# Fitting an antibody Fv to a MIP18 family-like protein

How do you grip a surface where charged and greasy side chains lie side by side? That was the problem posed by this MIP18 family-like domain-containing protein from the Patescibacteria group. Its helices presented K4 and W8, while its strands mixed K31 and E78 with T33, H39 and L41. Every structure here, and every verdict on binding, came from computation rather than measurement.

The target: MMTKQQVWDKLRKVIDPELKINIVDLGLVYKVTVGKKIHILMTLTSPGCPLAGMFEALVKHALKQLPRIDVDRDVQIELTFDPPWTSDMMSEAAKAELGF

The starting Fv: VH: EVQLQQSGPELVQPGASVKISCKTSGYDFTYDSFHWVKQSHGKSLEWIGGINVINDLISYKQSFKDKATLTVDKSSSTAYMELNSLTSEDSAVYYCATDFSDYWGQGTLVTVSA VL: DILLTQSPAILSVSPGERVSFSCRASQSIRNGLHWFQQRINGSPRLLIEYGSELASGIPSRFSGSGSGTDFTLTINSVESEDIADYYCQQDKFTPYTFGSGTKLEIK

Co-folded model of the target and the binder:
Amino acid sequence: MMTKQQVWDKLRKVIDPELKINIVDLGLVYKVTVGKKIHILMTLTSPGCPLAGMFEALVKHALKQLPRIDVDRDVQIELTFDPPWTSDMMSEAAKAELGF
Amino acid sequence: EVQLQQSGPELVQPGASVKISCKTSGYDFTYDSFHWVKQSHGKSLEWIGGINVINDLISYKQSFKDKATLTVDKSSSTAYMELNSLTSEDSAVYYCATDFSDYWGQGTLVTVSA
Amino acid sequence: DILLTQSPAILSVSPGERVSFSCRASQSIRNGLHWFQQRINGSPRLLIEYGSELASGIPSRFSGSGSGTDFTLTINSVESEDIADYYCQQDKFTPYTFGSGTKLEIK
Repeated sequence: MMTKQQVWDKLRKVIDPELKINIVDLGLVYKVTVGKKIHILMTLTSPGCPLAGMFEALVKHALKQLPRIDVDRDVQIELTFDPPWTSDMMSEAAKAELGF
Repeated sequence: EVQLQQSGPELVQPGASVKISCKTSGYDFTYDSFHWVKQSHGKSLEWIGGINVINDLISYKQSFKDKATLTVDKSSSTAYMELNSLTSEDSAVYYCATDFSDYWGQGTLVTVSA
Repeated sequence: DILLTQSPAILSVSPGERVSFSCRASQSIRNGLHWFQQRINGSPRLLIEYGSELASGIPSRFSGSGSGTDFTLTINSVESEDIADYYCQQDKFTPYTFGSGTKLEIK
């Protein structure tokens, strides 16, 4: 059984290719639930982001490194825009990196 | 063993404030979110709001936005909810919970004297 | 806000019977529906998450089904320890909401 910590640690390795900041520090991951499956609730910086499908693939790729996981069976990723993302959701480190 | 231990019952006067604590043990709470839920006598459960510890993001149900204030103290692994300007309508049991699907506190009874 | 309508308000059954609880959402919440048990003087206890996923430590006599707007919790052989209130809860849309509950009684 994976822990929430193991999942969050892998998510910190997923880098937004445009901003070069991991998706956790960008505030794009709203919730992680670990039960029979891993459920990830996340958002994008805008609803029209052309990279939406790429983020699902990047997240699943990062989670393949967890022991004894079948990411296609065991991981569900959901996009939401409720609440809409804002730059205030970034960590202080990410804000500093981007000049905010 | 994961535990959420809430502060004890409160009997308060109308107009006062109360701050309820929810201390966690048995896991690293910095990877979690905390939610607060109100249960009035004879009524269902009502979500008040939540705080994501990873990024300090807070959301409230609109009706509680001016009533409740959610905070966390990472050094003591404790989540807090402060309720202000109490009225008899605020008398209820208040629960803290991690992401609804994991763990719940034992509840804190708040009674606002008429 | 998503209204969750639970029916019936009270279920009264004999030990060993199969019982089902209904929860209907006012709009589609896909699989974002969870079931909780609350015994008298107890805290809510997660039974089923995401419509059908049995929570850790919950007996296999509990099951969940449904998606979209219609969800069902089932106990395939009721035991006396199952006397409780049962709530559905959705977390697909903020504000998160709960149903009004169904009370299970054993006769």

Numbering is sequential along each chain. Binder residues carry VH or VL, and unlabelled residues are the target's. Each trial was compared with the parent, the best design so far.

## Trial 1: VH N52T/S101L and VL L54S/F93Y

We begin at the margins: VH N52 grazed Y30, VH S101 grazed T33, and VL L54 and VL F93 brushed K36 and D82. Predicted affinity was much lower. No reliable pose emerged, which such faint contacts did not explain.

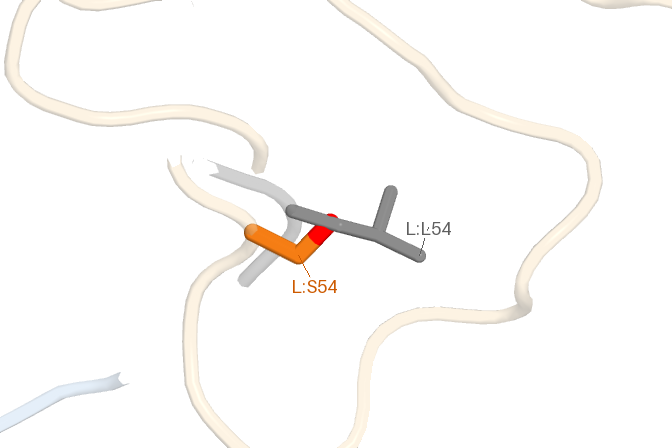
VL L54S, old side chain gray and new orange, with no target residue (blue in these close-ups) near enough to draw. Dashes in these pictures mark polar contacts in a single prediction; the description keeps to bonds found in a majority of the models.

## Trial 2: VH I54F/N55E/L57D and VL Y50M

In CDR-H2, VH I54 lay against W8, VH L57 against M89, and VH N55 skimmed V29 and M89. VL Y50, in CDR-L2, hydrogen-bonded to T33 and leaned on H39.

This variant had far lower predicted affinity and no dependable pose. Acids beside nonpolar residues, or the lost tyrosine, may have been responsible.

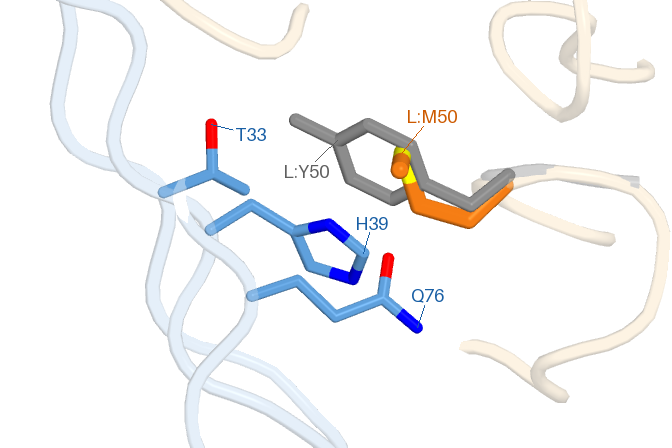
VL Y50M with T33, H39 and Q76, overlaid on the parent's pose.

## Trial 3: VH N52L and VL Y50S/L54H/D91Q

Here the edits replaced two marginal residues, VH N52 and VL L54, along with VL Y50 at T33 and H39 and VL D91, which salt-bridged K31. Predicted affinity came out much lower, with the pose unresolved. Losing both a ring and a charge pair plausibly cost too much.

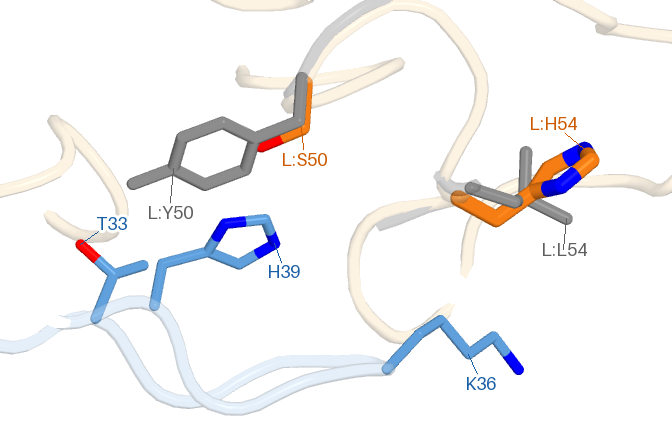
VL Y50S/L54H with T33, K36 and H39, overlaid on the parent's pose.

## Trial 4: VL Y50W

Now the tyrosine facing T33 and H39 alone became tryptophan. Predicted affinity was essentially unchanged, and the parent stayed. Tryptophan kept both interactions and added packing on T33, suggesting that either hydrogen-bonding aromatic would serve.

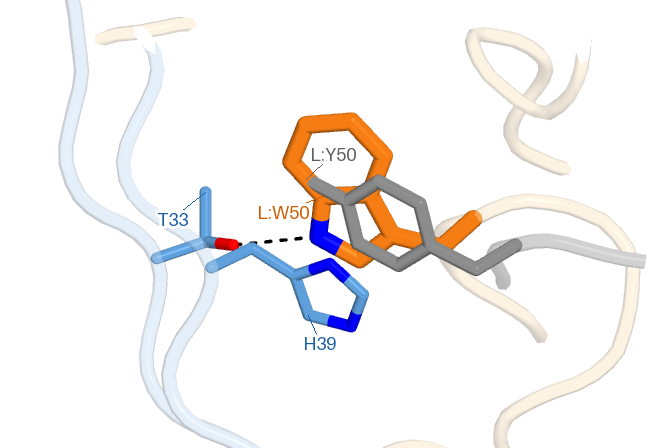
VL Y50W beside T33 and H39.

## Trial 5: VH L57R and VL G32Y/K92L

VH L57 rested on M89, VL K92 paired with E78, and VL G32 in CDR-L1 had no stable contact. Predicted affinity was higher, so this became the parent.

The arginine still lay against M89, the leucine only brushed L41 and D82, and the tyrosine covered L41 and E78. That new packing may have outweighed the lost salt bridge.

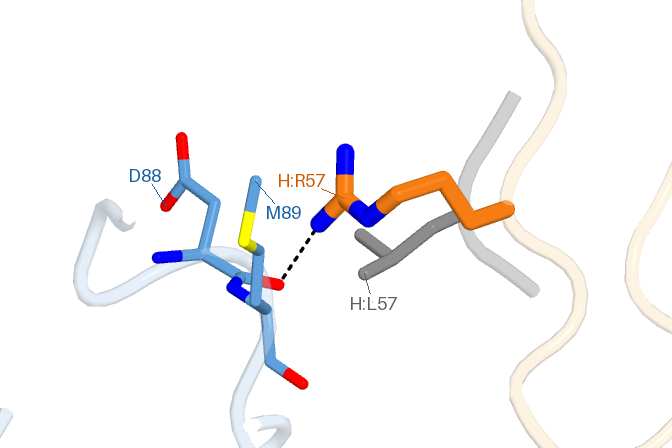
VH L57R beside D88 and M89.

## Trial 6: VL Y32R/E49R/E53S/L92M

VL Y32 covered L41 and E78, while VL E53 lay along K36, K37 and H39, hydrogen-bonding to the histidine. Framework VL E49 skimmed T33, G35 and K36, and VL L92 skimmed L41 and D82.

The result was far lower predicted affinity, without a credible pose. Removing two acids and adding two arginines probably suited these lysine-rich surroundings poorly.

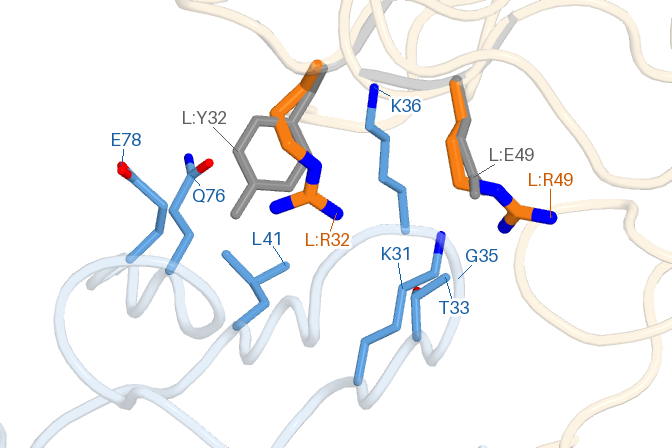
VL Y32R/E49R with K31, T33, K36, L41 and E78 among the target residues, overlaid on the parent's pose.

## Trial 7: VH N55Y

In this parent, VH N55 had no lasting contact. With tyrosine there, predicted affinity was higher, and the edit was kept.

The ring settled against W8, V24, G27 and V29, and the residue hydrogen-bonded to the backbones of V24 and V29. Tyrosine apparently suited a nonpolar patch with exposed backbone, and this time a single edit earned the credit.

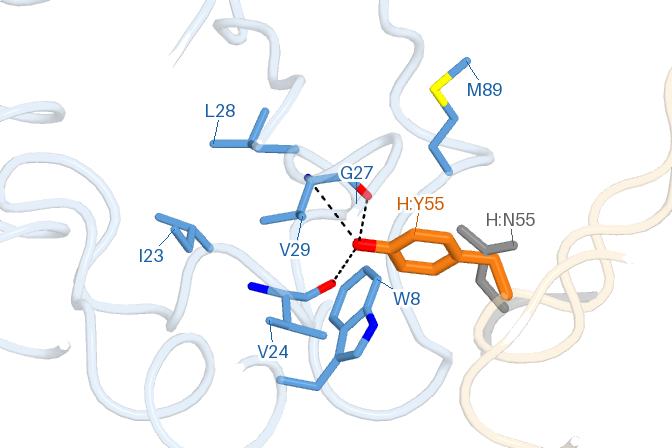
VH N55Y among W8, V24, G27 and V29.

## Trial 8: VH Y55F and VL D91S/F93H

These edits removed the hydroxyl from VH Y55 at the V24 patch, the charge from VL D91 at K31, and the phenyl ring of VL F93 on D82. Much lower predicted affinity followed, with no trustworthy pose. Lost polar anchoring was a likely cause, though no edit was isolated.

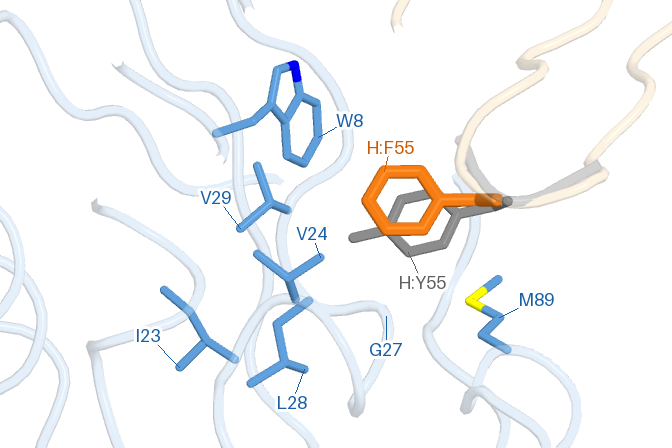
VH Y55F with W8, V24, G27 and V29, overlaid on the parent's pose.

## Trial 9: VH F100V and VL T94I

Neither VH F100 in CDR-H3 nor VL T94 in CDR-L3 touched the target consistently. Together the edits gave higher predicted affinity and a new parent.

The isoleucine made no stable contact, but the valine and VH D99 now met T33. VL Y96 and a backbone contact from VL D91 added hydrogen bonds to K31. Meanwhile VH D99 lost its K4 salt bridge and VL Y50 its T33 packing. Perhaps the smaller valine let the loops reseat.

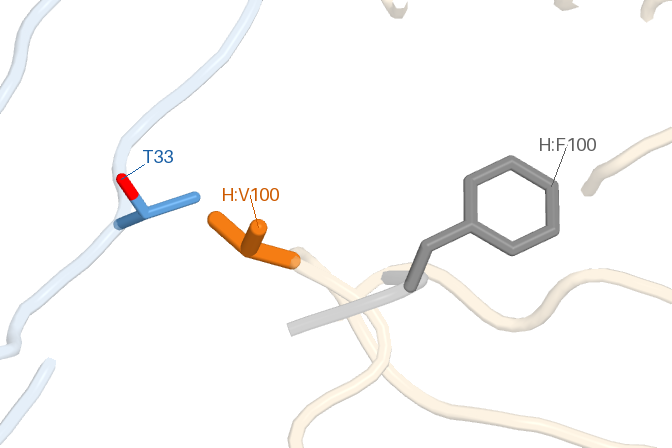
VH F100V beside T33.

## Trial 10: VH Y55N and VL D91P

VH Y55 occupied the patch between W8 and V29, and VL D91 held K31 by salt bridge and backbone hydrogen bond. Predicted affinity was far lower.

Neither replacement engaged the target, and packing on K4 and T33 loosened elsewhere. Two anchors had apparently gone at once.

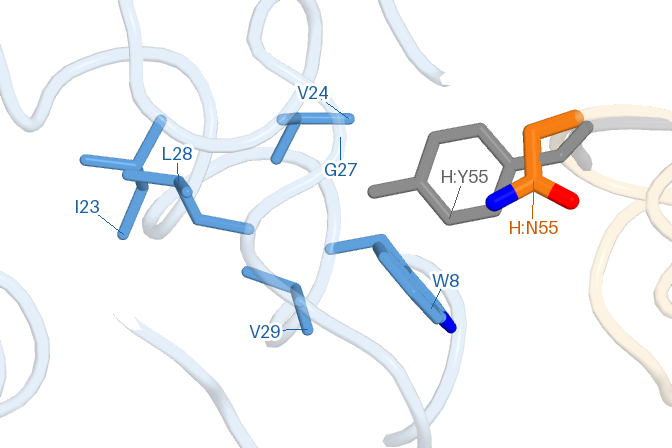
VH Y55N with W8, V24, G27 and V29.

## Trial 11: VL R30S/L54S/F93Y

VL R30 salt-bridged E78 and hydrogen-bonded to the L79 backbone. VL L54 grazed K36, and VL F93 lay on D82. This combination had higher predicted affinity and was carried forward.

VL S30 hydrogen-bonded to E78 and the other two positions kept their contacts, leaving the gain unexplained. Those two edits had also appeared in trial 1, which cast suspicion on that trial's VH edits, although the parent differed.

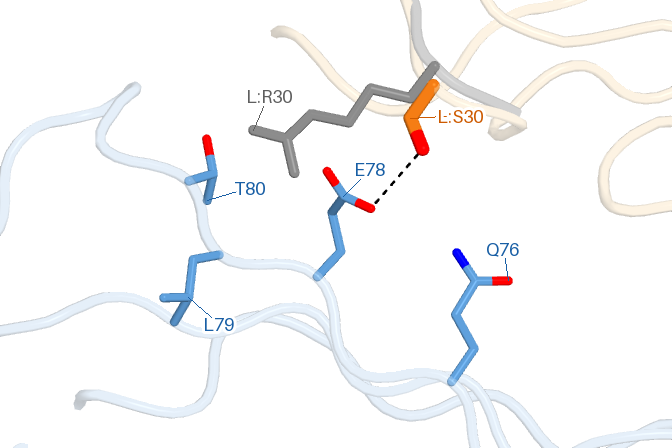
VL R30S near Q76, E78, L79 and T80.

## Trial 12: VH N52I/I58P/S101G/D102E

Of these four, only VH N52 had a stable contact, a hydrogen bond to the Y30 backbone. Predicted affinity was higher, and all four edits were adopted.

The isoleucine nestled against Y30, while the other three stayed uninvolved. VL I94 gained packing on P83 and a backbone hydrogen bond to D82, and VL D91 lost its backbone bond to K31. A subtle repositioning may have helped. Greasiness alone was a doubtful explanation, given VH N52L in trial 3.

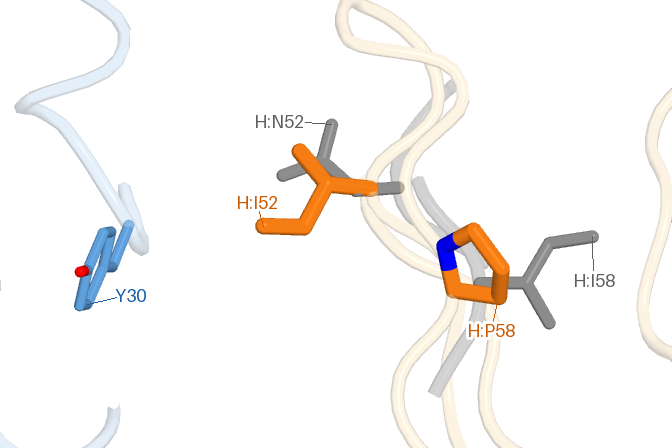
VH N52I/I58P with Y30.

## Trial 13: VH Y31W and VL N31D/I94K

VH Y31 in CDR-H1 lay across K4, Q5 and W8. VL N31 hydrogen-bonded to Q76, and VL I94 engaged D82 and P83. The variant's predicted affinity was lower.

Tryptophan and aspartate preserved their contacts, but lysine made none. VH Y27 also lost its K4 hydrogen bond, and packing on V29 and Y30 slipped. The lysine or the bulkier ring may have disturbed the fit.

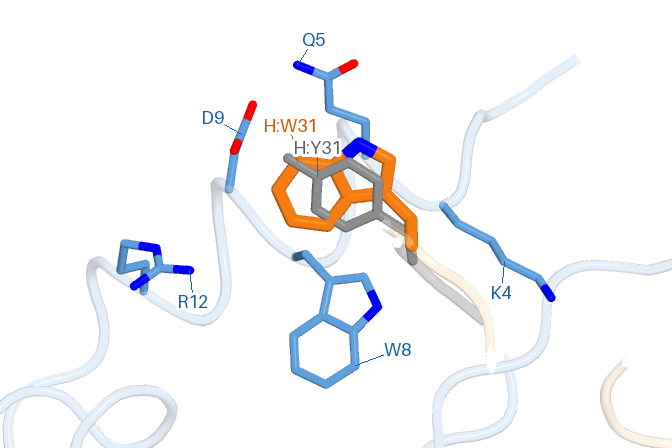
VH Y31W near K4, Q5 and W8.

## Trial 14: VL Y50N/S54W

We return to VL Y50 at T33 and H39, this time with VL S54, which brushed K36. These edits left predicted affinity much lower.

The asparagine contacted and hydrogen-bonded to H39 but missed T33, and the tryptophan still only grazed K36. The VL S30 bond to E78 and VL Y32 packing on L41 disappeared. Losing the ring probably unsettled VL.

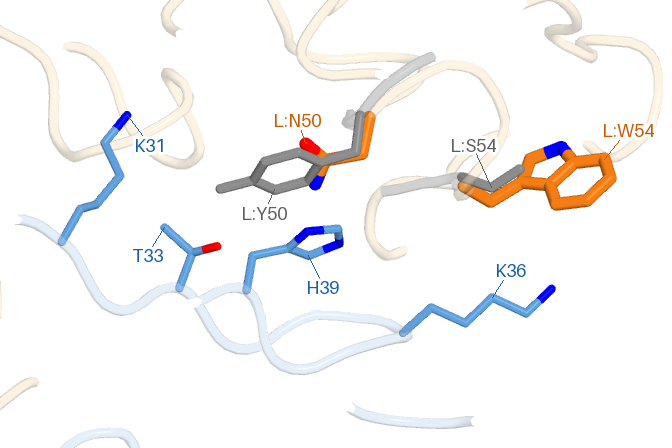
VL Y50N/S54W with K31, T33, K36 and H39.

## Trial 15: VH Y31Q and VL E49T

VH Y31 spanned K4, Q5 and W8, while VL E49 skimmed G35 and K36. Predicted affinity was lower than the parent's.

Glutamine touched and hydrogen-bonded to Q5 and W8 but left K4, and threonine made no stable contact. VL Y50 regained packing on T33, yet VH D99 lost it, and VH Y55 came off W8. The extra hydrogen bonds seemingly could not repay the lost packing or charge.

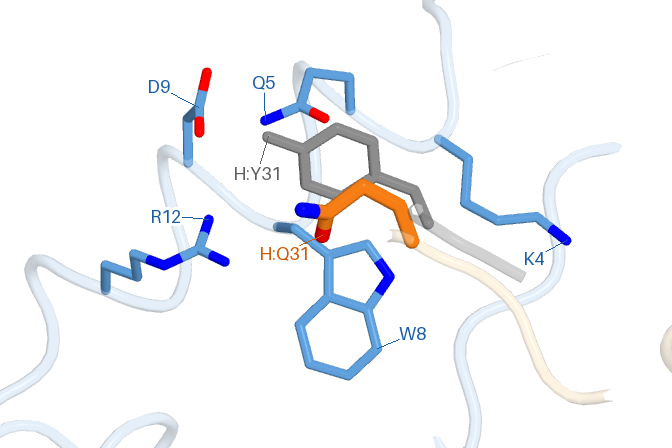
VH Y31Q near K4, Q5 and W8.

## What this target wanted

The best design came from trial 12, with a confidently modelled interface and far higher predicted affinity than the starting Fv.

Its sequence: VH: EVQLQQSGPELVQPGASVKISCKTSGYDFTYDSFHWVKQSHGKSLEWIGGIIVIYDRPSYKQSFKDKATLTVDKSSSTAYMELNSLTSEDSAVYYCATDVGEYWGQGTLVTVSA VL: DILLTQSPAILSVSPGERVSFSCRASQSISNYLHWFQQRINGSPRLLIEYGSESASGIPSRFSGSGSGTDFTLTINSVESEDIADYYCQQDLYIPYTFGSGTKLEIK

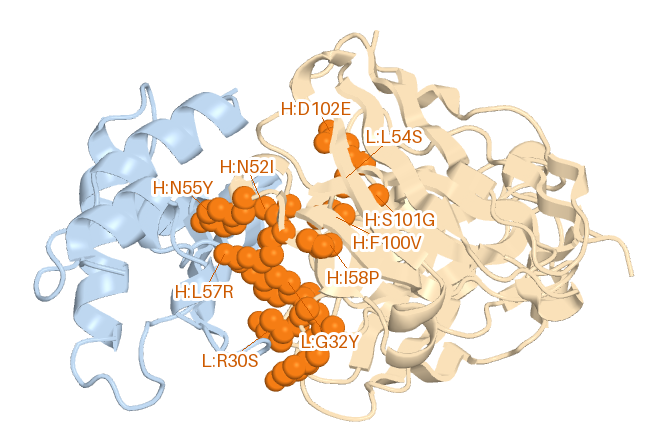
The final complex, target pale blue and binder pale orange, with side chains that differ from the start as orange spheres.

The predictions favored tyrosines that combined packing with hydrogen bonding. The clearest was VH Y55, between W8, V24 and V29. VL Y50 served T33 and H39, where tryptophan did about as well. VH Y31 covered K4, Q5 and W8, and VL Y32 covered L41 and E78.

They also favored acids facing lysines: VH D32 at K4, VH D99 and VL D91 at K31, and VL E53 near K36 and K37. Aliphatic side chains filled in, with VH I52 on Y30, VH I54 on W8, VH V100 on T33 and VL I94 on P83. E78 apparently needed no salt bridge, and accepted a hydrogen bond from VL S30.

Designs fared poorly in the predictions when they lost the ring at VL 50, the tyrosine at VH 55 or VH 31, or the acid at VL 91, or when they placed arginines near the target's lysines. Those edits always came with others, so each warning remained an inference.